The nanobody's landing site on this target is marked by an exposed arginine near the end of a helix, which attracts two acidic side chains from the binder. The target is a bacterial carbonic anhydrase, a member of the enzyme family that interconverts carbon dioxide and bicarbonate. Structures and outcomes here are computed, not measured: each verdict on binding reflects how favorably a structure prediction model scored the interface. Whether any of these nanobodies really binds is unknown.

Target sequence: MQTIEKLLLENKAWAAEKVIDDPAFFKRLENVQKPEFLWIGCSDSRVPANEITQTLPGEIFVHRNIANLVIEDDVNALSVLEYAVVHLKVKHVIVCGHYNCGGVKAAMTDQSFGIIDGWIKGIKDLYEENRKEIDALENETDRVNRLVEHNVRKQVLTLAKTATIQKTWAREERPHIHGWVYGLKDGLIKQIFSLAPPVKSLDYQVV

Starting nanobody, numbered sequentially along the chain: EVQLVESGGGLVQAGGSLRLSCVASGIPARELSVAWYRQPPGNERDWVATILSKSGDYADSVKGRFTVSRDNAKNTLYLQMNSLEPEDTATYYCWDIIRRIWGQGTLVTVSS

In silico complex, binder last:
């Protein structure tokens, strides 16, 4: 049996098991999509959102790219953000990076990797901005992982500046924006940074 | 401590222009991430514009008429408002996105 054919067979088995456990499982999903979360993660094959959070289909709206970036004029990521926040009305947006990230490591070298060079330029800039702090760390692993954390923080701040988030925060107390980093060594998620919606409304605090 | 103070509001006739200032203290203006909001009398707050690293981003209702800018020498952020309409009447606020700090607001009234 070919490896690709096995994926289709496993899919059939998975669907059958779901129906056995809950005959209405797929009918509910067909008609309703109400996730509370948007996940912006890395394309790294070791970091699948639903599996590492033990969530079911329909619980997390997902976007993935190299190094979990949110770039100010990236129509792809911005379209996902708008749909999740405006249409699906998610309560939380999560940027989830991971330690020992290949895209972050690439940004710390002068090597050219092709088209990805343009994609990771913002990470290179972030490294230069924080070079004194990062290069003071004793080993390469710690330097890479510190830049991973800076990168996640940067993406959370970029999300906060988007028109989608600013428009929503003007009127509503959602979404909360979270910066997470997944540990490849232990499978645990570390919270790095978060931004809540503005808590003050001038309307009911004026005397 | 970081503080933001708006000024430049006032009464202007429709079609006119105003420039609002947001003077920062406690941090260089080049390091600020600022959005402009407005609250029309008796209505909900609206997002107006955000100053980005190389440009600005604008609400559809003001795009093409309003411009954001930064003067690092004066530690000041600006909202240039042109072709003003009565619907632009509001109290305008600058807001530090990262530090969650609001200015006190400046009232703009556009008469027809």
């Amino acid at each position: 049996m070919q490896t690709i054919e096995k994926l289709l067979l496993e899919n059939k088995a998975w669907a059958a098991e779901k129906v056995i456990d809950d005959p209405a499982f797929f009918k509910r999903l067909e008609n309703v999509q109400k996730p509370e979360f948007l996940w912006i993660g890395c394309s790294d094959s070791r970091v699948p959102a639903n599996e590492i959070t033990q969530t079911l289909p329909g619980e997390i709206f997902v976007h993935r790219n190299i190094a979990n970036l949110v770039i100010e004029d990236d129509v792809n990521a911005l379209s996902v953000l708008e749909y999740a926040v405006v249409h699906l009305k998610v309560k939380h947006v999560i940027v989830c990076g991971h330690y020992n990230c290949g895209g972050v490591k690439a940004a710390m070298t002068d090597q050219s990797f092709g088209i990805i060079d343009g994609w990771i330029k913002g990470i290179k800039d972030l490294y230069e901005e924080n070079r004194k702090e990062i290069d003071a760390l004793e080993n390469e692993t710690d330097r890479v992982n510190r830049l991973v954390e800076h990168n996640v923080r940067k993406q959370v701040l970029t999300l906060a500046k988007t028109a989608t988030i600013q428009k929503t925060w003007a009127r509503e107390e959602r979404p909360h924006i979270h910066g997470w980093v997944y540990g490849l060594k232990d499978g645990l998620i570390k919270q790095i940074f978060s931004l809540a919606p503005p808590v003050k409304s001038l309307d009911y605090q004026v005397v | 401590e970081v503080q933001l103070v708006e000024s430049g509001g006032g009464l202007v006739q429709a079609g006119g222009s105003l420039r609002l200032s947001c003077v920062a203290s406690g941090i260089p203006a080049r390091e600020l991430s600022v959005a402009w909001y407005r609250q029309p009398p008796g209505n909900e707050r609206d997002w107006v514009a955000t100053i980005l690293s190389k440009s600005g981003d604008y609400a559809d209702s003001v795009k093409g008429r309003f411009t954001v800018s930064r003067d690092n020498a004066k530690n000041t952020l600006y909202l240039q408002m042109n072709s003003l309409e009565p619907e632009d009447t509001a109290t305008y606020y600058c807001w530090d996105i990262i530090r969650r700090i609001w200015g006190q607001g400046t009232l703009v009234t556009v008469s027809s």

That arginine is the target's R171. In the starting model, the binder's framework residues E44 and D46 both formed salt bridges with it. Nearby, the binder's Y37 and W47 covered the helix around A163, Q166 and A170. The CDRs handled the rest: S33 hydrogen-bonded to the target's K161, I97 lay across A160, K161 and Q166, I98 met L157, W95 sat on W169 and P198, and R100 reached the backbone of A196. Each mutant below was built on the current lead, the best design up to that point.

## Mutant 1: S55G/R100Q

This mutant changed S55 in CDR2 and R100 in CDR3, and it ranked level with the starting design, which stayed the current lead. S55 had no steady contact with the target, and neither did its glycine replacement. At position 100, glutamine kept arginine's hydrogen bond to the backbone of the target's A196. Losing the positive charge apparently cost little, perhaps because the hydrogen bond survived.

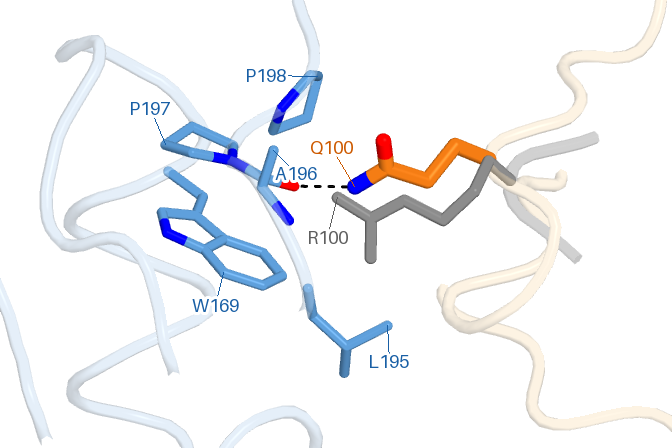
Close-up of R100Q, with the old side chain in gray, the new one in orange and target residues W169, L195, A196, P197 and P198 in blue. Only one of the repeated predictions is pictured each time, with dashes for its possible hydrogen bonds; the description keeps to bonds found in a majority of the models.

## Mutant 2: S53K/I97L

Here CDR2 received a lysine at 53 and CDR3 a leucine at 97. The pair ranked worse, and the lead was unchanged. K53 formed a new salt bridge with the target's E129, where S53 had only grazed E72. L97, however, touched A160 alone, giving up I97's contacts with K161 and Q166, and the binder's S33 lost its hydrogen bond to K161. The new charge pair probably did not repay those losses, though the two edits cannot be separated.

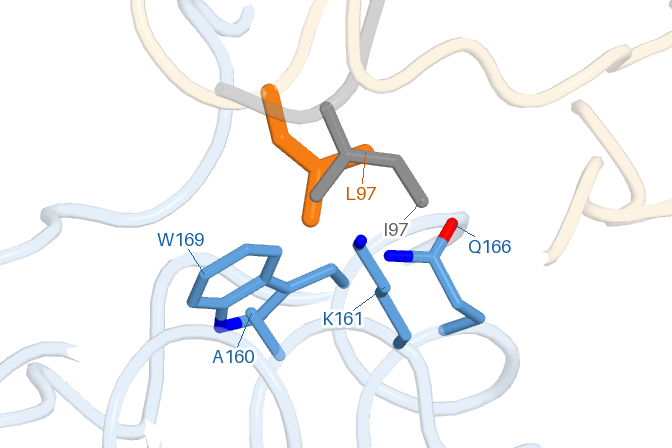
Close-up of I97L beside target residues A160, K161, Q166 and W169.

## Mutant 3: I97Q/R100K

Both edits fell in CDR3, and together they were predicted to impair binding severely, so neither was kept. I97 had offered a greasy surface to A160, K161 and Q166, while R100 held the backbone of A196. The model found no dependable placement for this mutant, leaving no new contacts to read. Polar glutamine is a poor stand-in for isoleucine's greasy contact, which may be part of the reason.

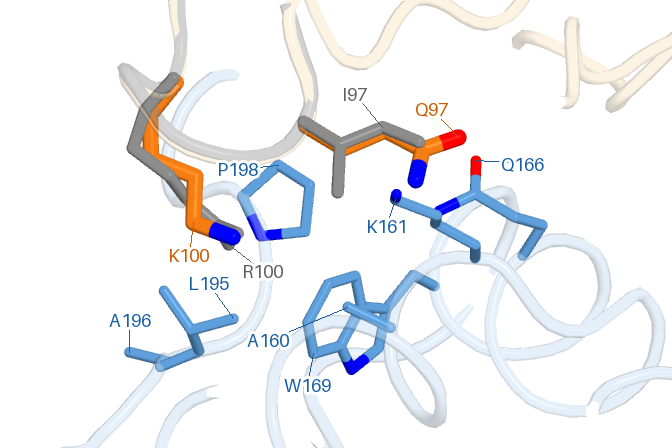
Close-up of I97Q and R100K laid onto the earlier design's pose, with target residues A160, K161, Q166, W169, L195, A196 and P198.

## Mutant 4: L52F/D57S

Two CDR2 positions changed, and the result was a tie with the current lead, which stayed in place. F52 settled against the target's E72 and K161, which L52 had only brushed. S57 gained a hydrogen bond to the backbone of A163, where D57 had made slight contact. Against that, the binder's R45 lost its side-chain hydrogen bond to the backbone of A170. Gains and losses may have roughly cancelled.

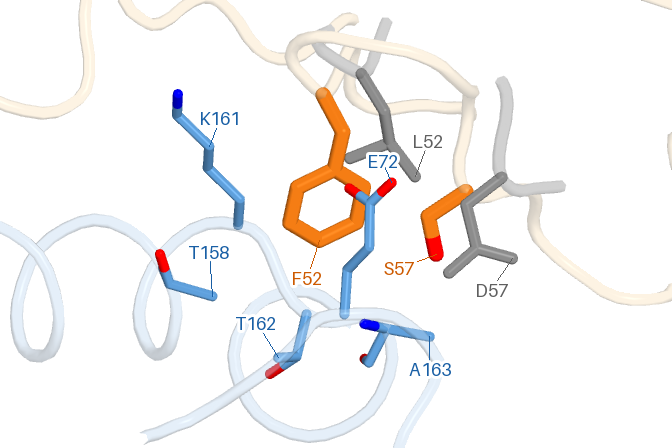
Close-up of L52F and D57S with target residues E72, T158, K161, T162 and A163.

## Mutant 5: S55G

Tested alone, this CDR2 edit made no real difference to the predicted ranking, and the lead did not change. Neither serine nor glycine at 55 had a steady partner on the target. Small shifts appeared elsewhere, with the binder's R100 bonding to the backbone of P197 and W102 touching L202. With nothing at position 55 to lose, a neutral result is unsurprising.

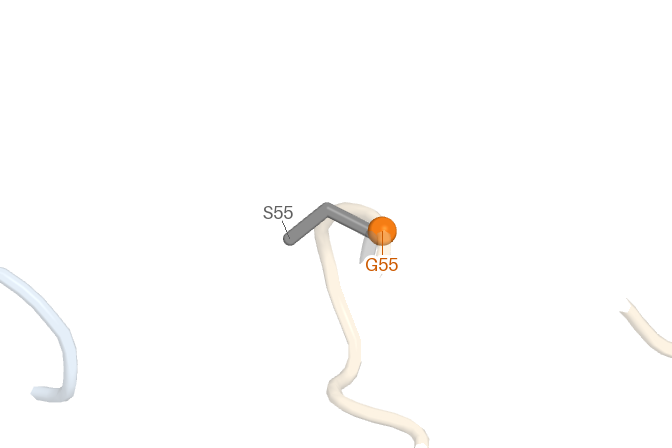
Close-up of S55G, where no target residue is close enough to be drawn.

## Mutant 6: S33L/L52I

CDR1 gained a leucine at 33 while CDR2 swapped leucine for isoleucine at 52. This mutant ranked far worse and was set aside. S33 had hydrogen-bonded to the target's K161, and L52 had lightly touched E72 and K161. No reliable binding pose emerged to show what replaced them. Leucine cannot make serine's hydrogen bond, a likely handicap, but the paired edit at 52 leaves the cause open.

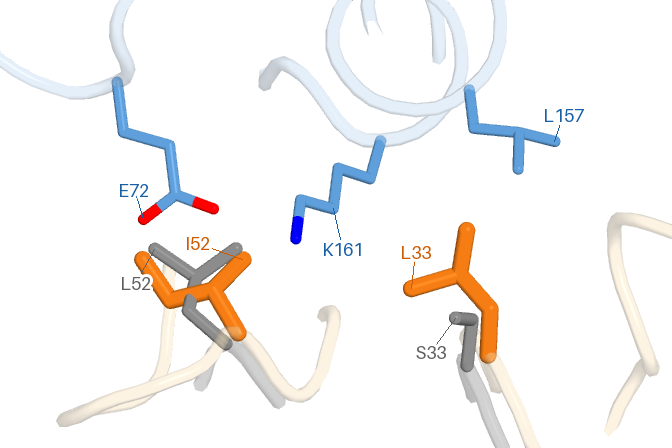
Close-up of L52I and S33L near target residues E72, L157 and K161.

## Mutant 7: T50F/I97R

A bulky aromatic went into CDR2 at 50 and a charged side chain into CDR3 at 97. Predicted binding fell sharply, and the current lead held. T50 had made only light contact with the target's K161 and Q166, whereas I97 had lain firmly on A160, K161 and Q166. The mutant's own pose was too uncertain to interpret. An arginine at 97 would bring positive charge close to K161, a plausible problem.

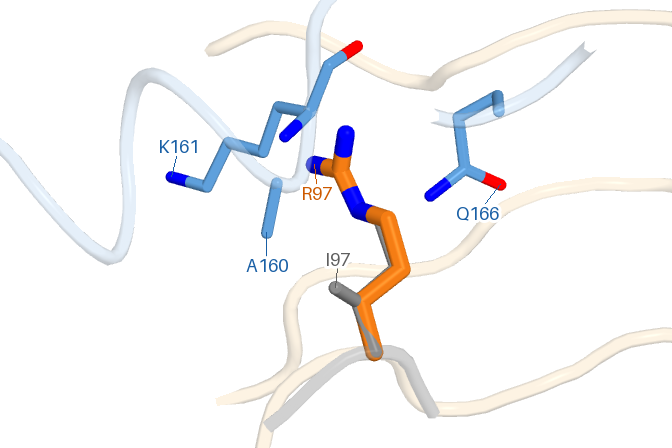
Close-up of I97R laid onto the earlier design's pose, with target residues A160, K161 and Q166.

## Mutant 8: S33Q/I97R

The same arginine returned at 97, this time with glutamine at 33 in CDR1. Again the mutant was predicted to bind far worse, and nothing was carried forward. The lead's S33 hydrogen bond to K161 and I97's greasy contacts were both put at risk, but without a trustworthy pose their fate is unclear. Arginine at 97 had now failed with two different partners, which hints that it is unwelcome there without proving it.

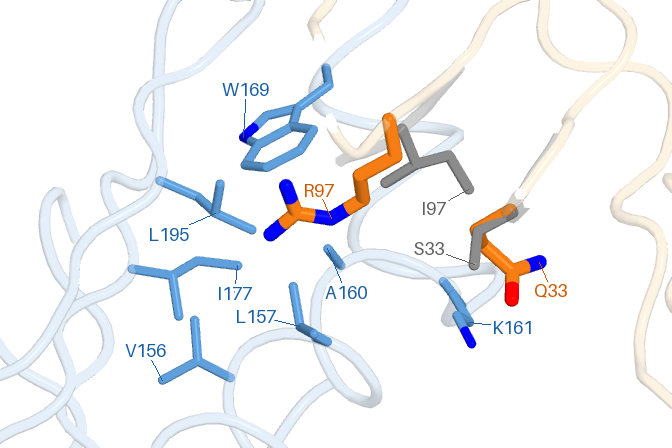
Close-up of I97R and S33Q laid onto the earlier design's pose, with target residues V156, L157, A160, K161, W169, I177 and L195.

## Mutant 9: T50P/I98L

Proline entered CDR2 at 50 and leucine entered CDR3 at 98, and the mutant ranked worse than the current lead. P50 had no steady contact, while T50 had lightly touched K161 and Q166. L98 moved from the target's L157 to F193, still a greasy partner. Farther away, the binder's E44 lost its salt bridge with R171. That loss may matter, but the contacts do not show which edit was responsible.

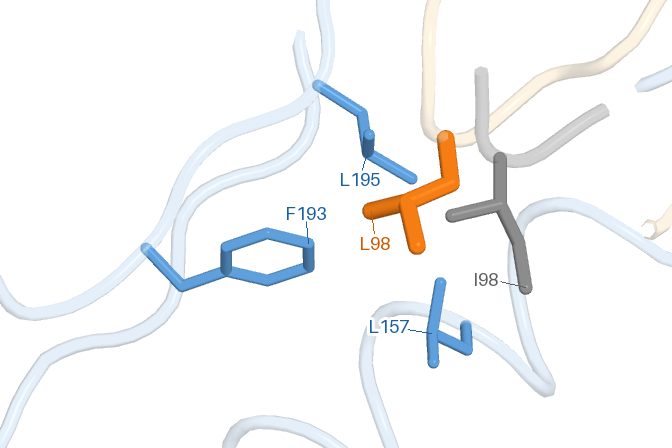
Close-up of I98L with target residues L157, F193 and L195.

## Mutant 10: R100K

This single CDR3 edit ranked worse, leaving the lead as it was. Lysine preserved arginine's positive charge but not its hydrogen bond to the backbone of A196; it merely rested against that residue. Since glutamine had kept the bond in the first mutant and ranked level, hydrogen bonding seems to count for more than charge here.

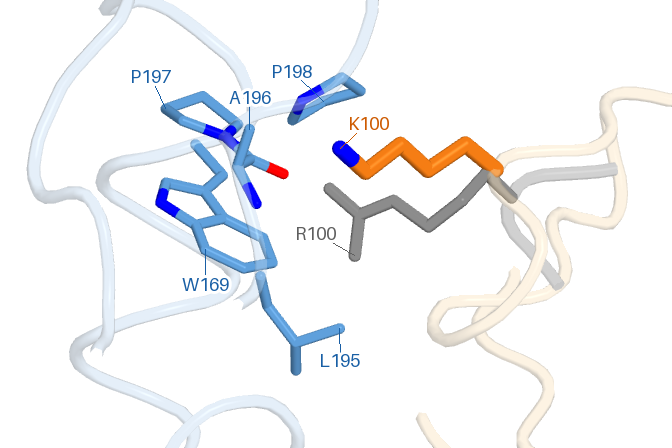
Close-up of R100K with target residues W169, L195, A196, P197 and P198.

## Mutant 11: S33R

Arginine replaced the small CDR1 serine, and predicted binding dropped drastically. S33 had hydrogen-bonded to the target's K161; the mutant gave no clear pose to compare. Arginine is much larger than serine and carries the same charge as K161, so crowding, repulsion or both could be involved. The current lead was still the starting design.

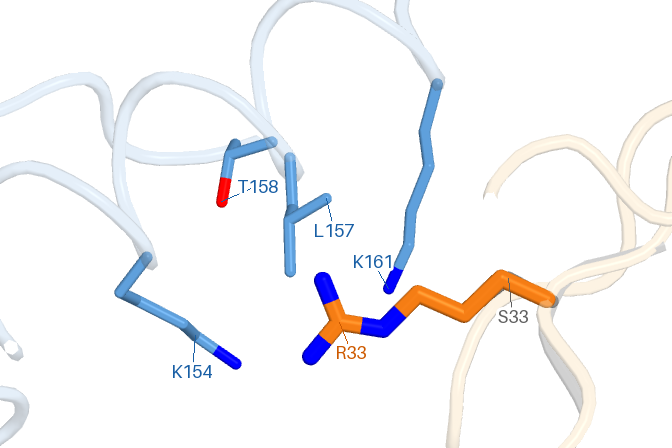
Close-up of S33R laid onto the earlier design's pose, with target residues K154, L157, T158 and K161.

## Mutant 12: D57T/R100Q

Threonine at 57 in CDR2 joined glutamine at 100 in CDR3, and the pair was predicted to improve binding. Both edits were carried into a new current lead. D57 had only skimmed A163, but T57 rested on the target's K161 and hydrogen-bonded to its backbone. Q100 again held the backbone of A196. The new contacts at 57 are a plausible source of the gain, though D57T was never tested alone.

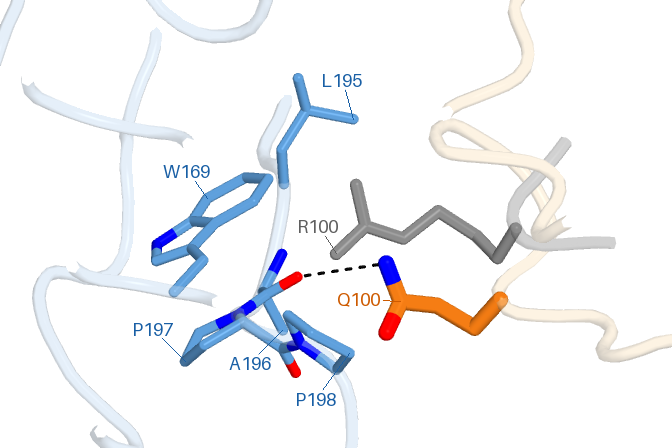
Close-up of R100Q with target residues W169, L195, A196, P197 and P198.

## Mutant 13: I97M

On top of that lead, methionine replaced isoleucine at 97 in CDR3. The mutant ranked better, and M97 was kept. In the new lead I97 had been lying against the target's L195; M97 turned to A160 on the helix instead. As the only change, it can take the credit. Methionine's longer, flexible and still greasy side chain may suit this surface better.

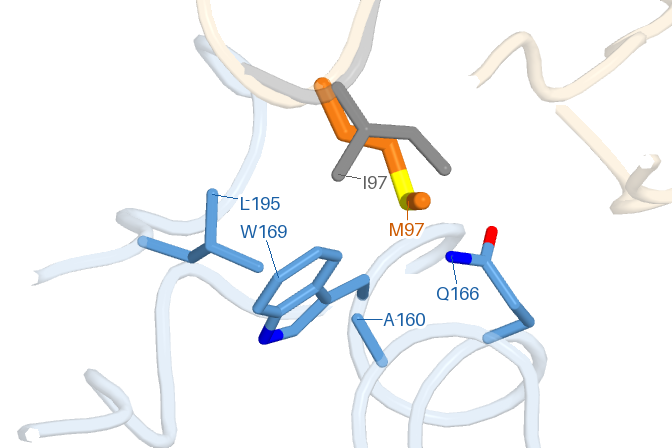
Close-up of I97M with target residues A160, Q166, W169 and L195.

## Mutant 14: G56L/T57R

Two neighboring CDR2 residues grew larger, and the mutant ranked far worse than the current lead. R57 formed a salt bridge with the target's E72, but T57's contacts with K161 disappeared. S55 lost its backbone hydrogen bond to K161, and M97 came away from A160. L56 found no steady partner. One new charge pair probably could not offset so much disruption.

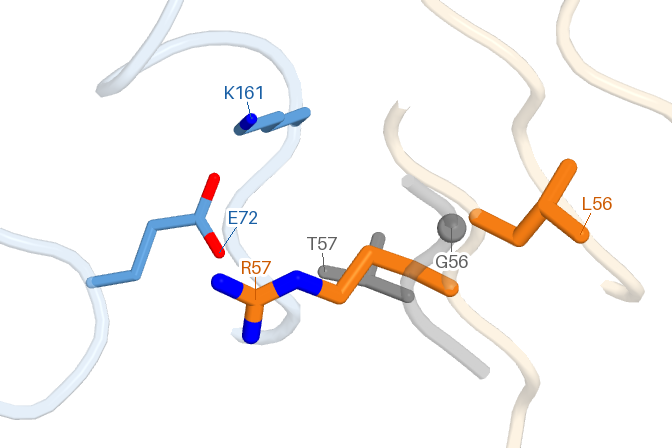
Close-up of T57R and G56L with target residues E72 and K161.

## Mutant 15: L52V/I98T

Both edits trimmed greasy side chains, one in CDR2 and one in CDR3. The mutant was predicted to improve binding, so V52 and T98 joined the current lead. V52 kept L52's contacts with the target's L157 and K161. T98 stayed on F193 but exchanged L157 for L195. Elsewhere, S55 gained a hydrogen bond to E72 and M97 reached W169. Smaller side chains may simply fit better, but the pair cannot be split.

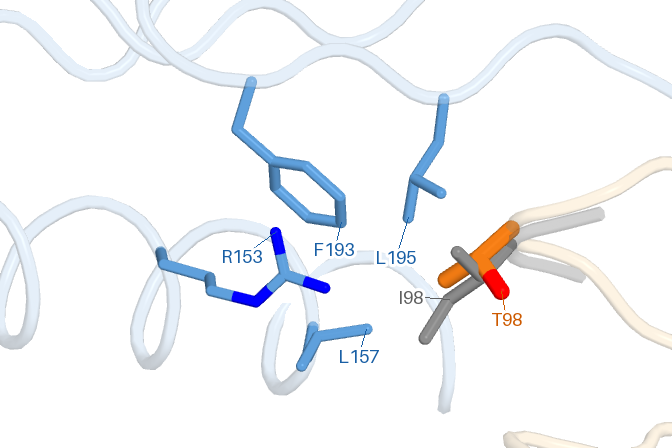
Close-up of I98T with target residues R153, L157, F193 and L195.

## Mutant 16: T98V

Valine took threonine's place at 98, and the predicted ranking barely moved, so T98 stayed. Both side chains rested on the target's F193 and L195. They are also similar in size, which probably explains the tie and suggests that threonine's hydroxyl adds little here.

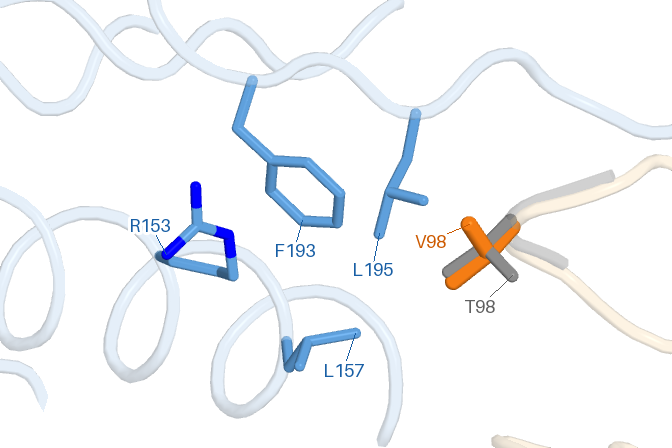
Close-up of T98V with target residues R153, L157, F193 and L195.

## Mutant 17: S33V

This edit put a greasy side chain at 33 in CDR1, and it ranked far worse. In the current lead S33 only brushed the target's L157, and V33 pressed against it more fully. Yet S55 lost its hydrogen bond to E72, and M97 lost A160. Valine's extra bulk may have disturbed its neighbors, so a local gain came at a wider cost.

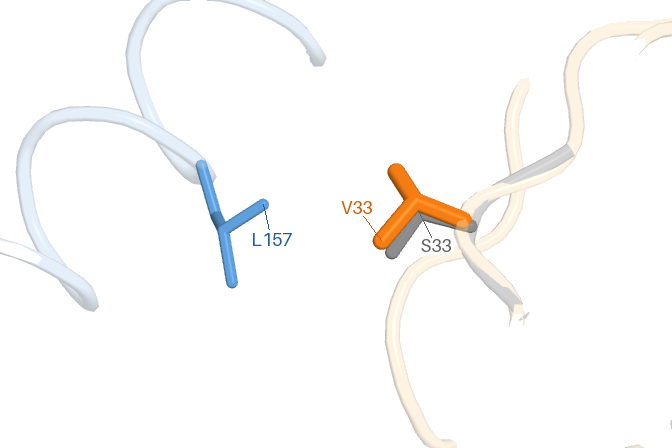
Close-up of S33V with target residue L157.

## Mutant 18: S55G/T57I

Two CDR2 side chains lost their hydroxyls, and predicted binding was severely impaired. S55 now had hydrogen bonds to the target's E72 and K161 to lose, and G55 made no steady contact. I57 left K161 for A163 and Q166. Y37 and E44 also lost contacts with A170 and R171. Missing hydrogen bonds are a likely factor, though the edits' shares are unknown.

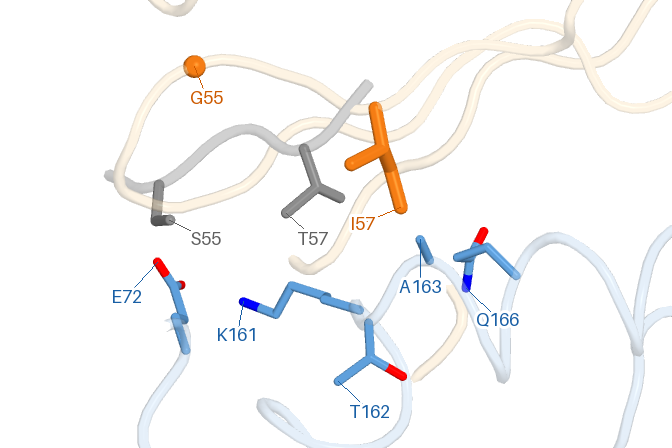
Close-up of T57I and S55G with target residues E72, K161, T162, A163 and Q166.

The final design was therefore the mutant from L52V/I98T, which also carried D57T, R100Q and I97M. It ranked far better than the starting design, with a confidently modelled interface.

Final sequence: EVQLVESGGGLVQAGGSLRLSCVASGIPARELSVAWYRQPPGNERDWVATIVSKSGTYADSVKGRFTVSRDNAKNTLYLQMNSLEPEDTATYYCWDMTRQIWGQGTLVTVSS

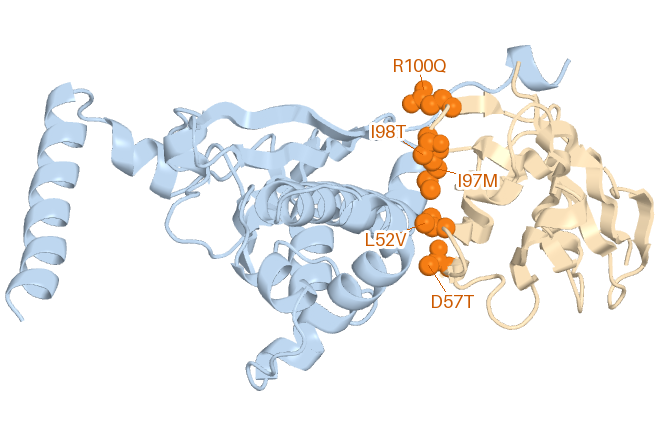
The whole final complex, with the target in pale blue, the binder in pale orange and the side chains that differ from the start as orange spheres.

## What this target wants from a binder

The predictions favor a framework that keeps its acids, E44 and D46, on the target's R171, and its aromatics, Y37 and W47, on the neighboring helix. W95 adds an aromatic surface against W169 and the prolines. None of these was edited, so their value is inferred from contacts alone.

Around K161, the predictions favor small, polar side chains. S33 is best left alone: arginine and valine each ranked far worse by themselves, as did leucine and glutamine in pairs. T57 suits its spot, while arginine and isoleucine there failed in pairs. S55 was expendable while idle, but probably not once it bonded to E72 and K161.

In CDR3, position 97 wants a long, flexible, greasy side chain such as methionine. Position 98 accepts threonine or valine against F193 and L195, and position 100 needs a side chain that hydrogen-bonds to the backbone of A196, as glutamine does and lysine did not. At 52, compact valine worked within a winning pair.

The main thing to avoid is added positive charge near K161: arginine at 33, 57 or 97 always accompanied a steep predicted loss, although only the edit at 33 was tested alone. A new salt bridge is no guarantee either, since both mutants that gained one still ranked worse.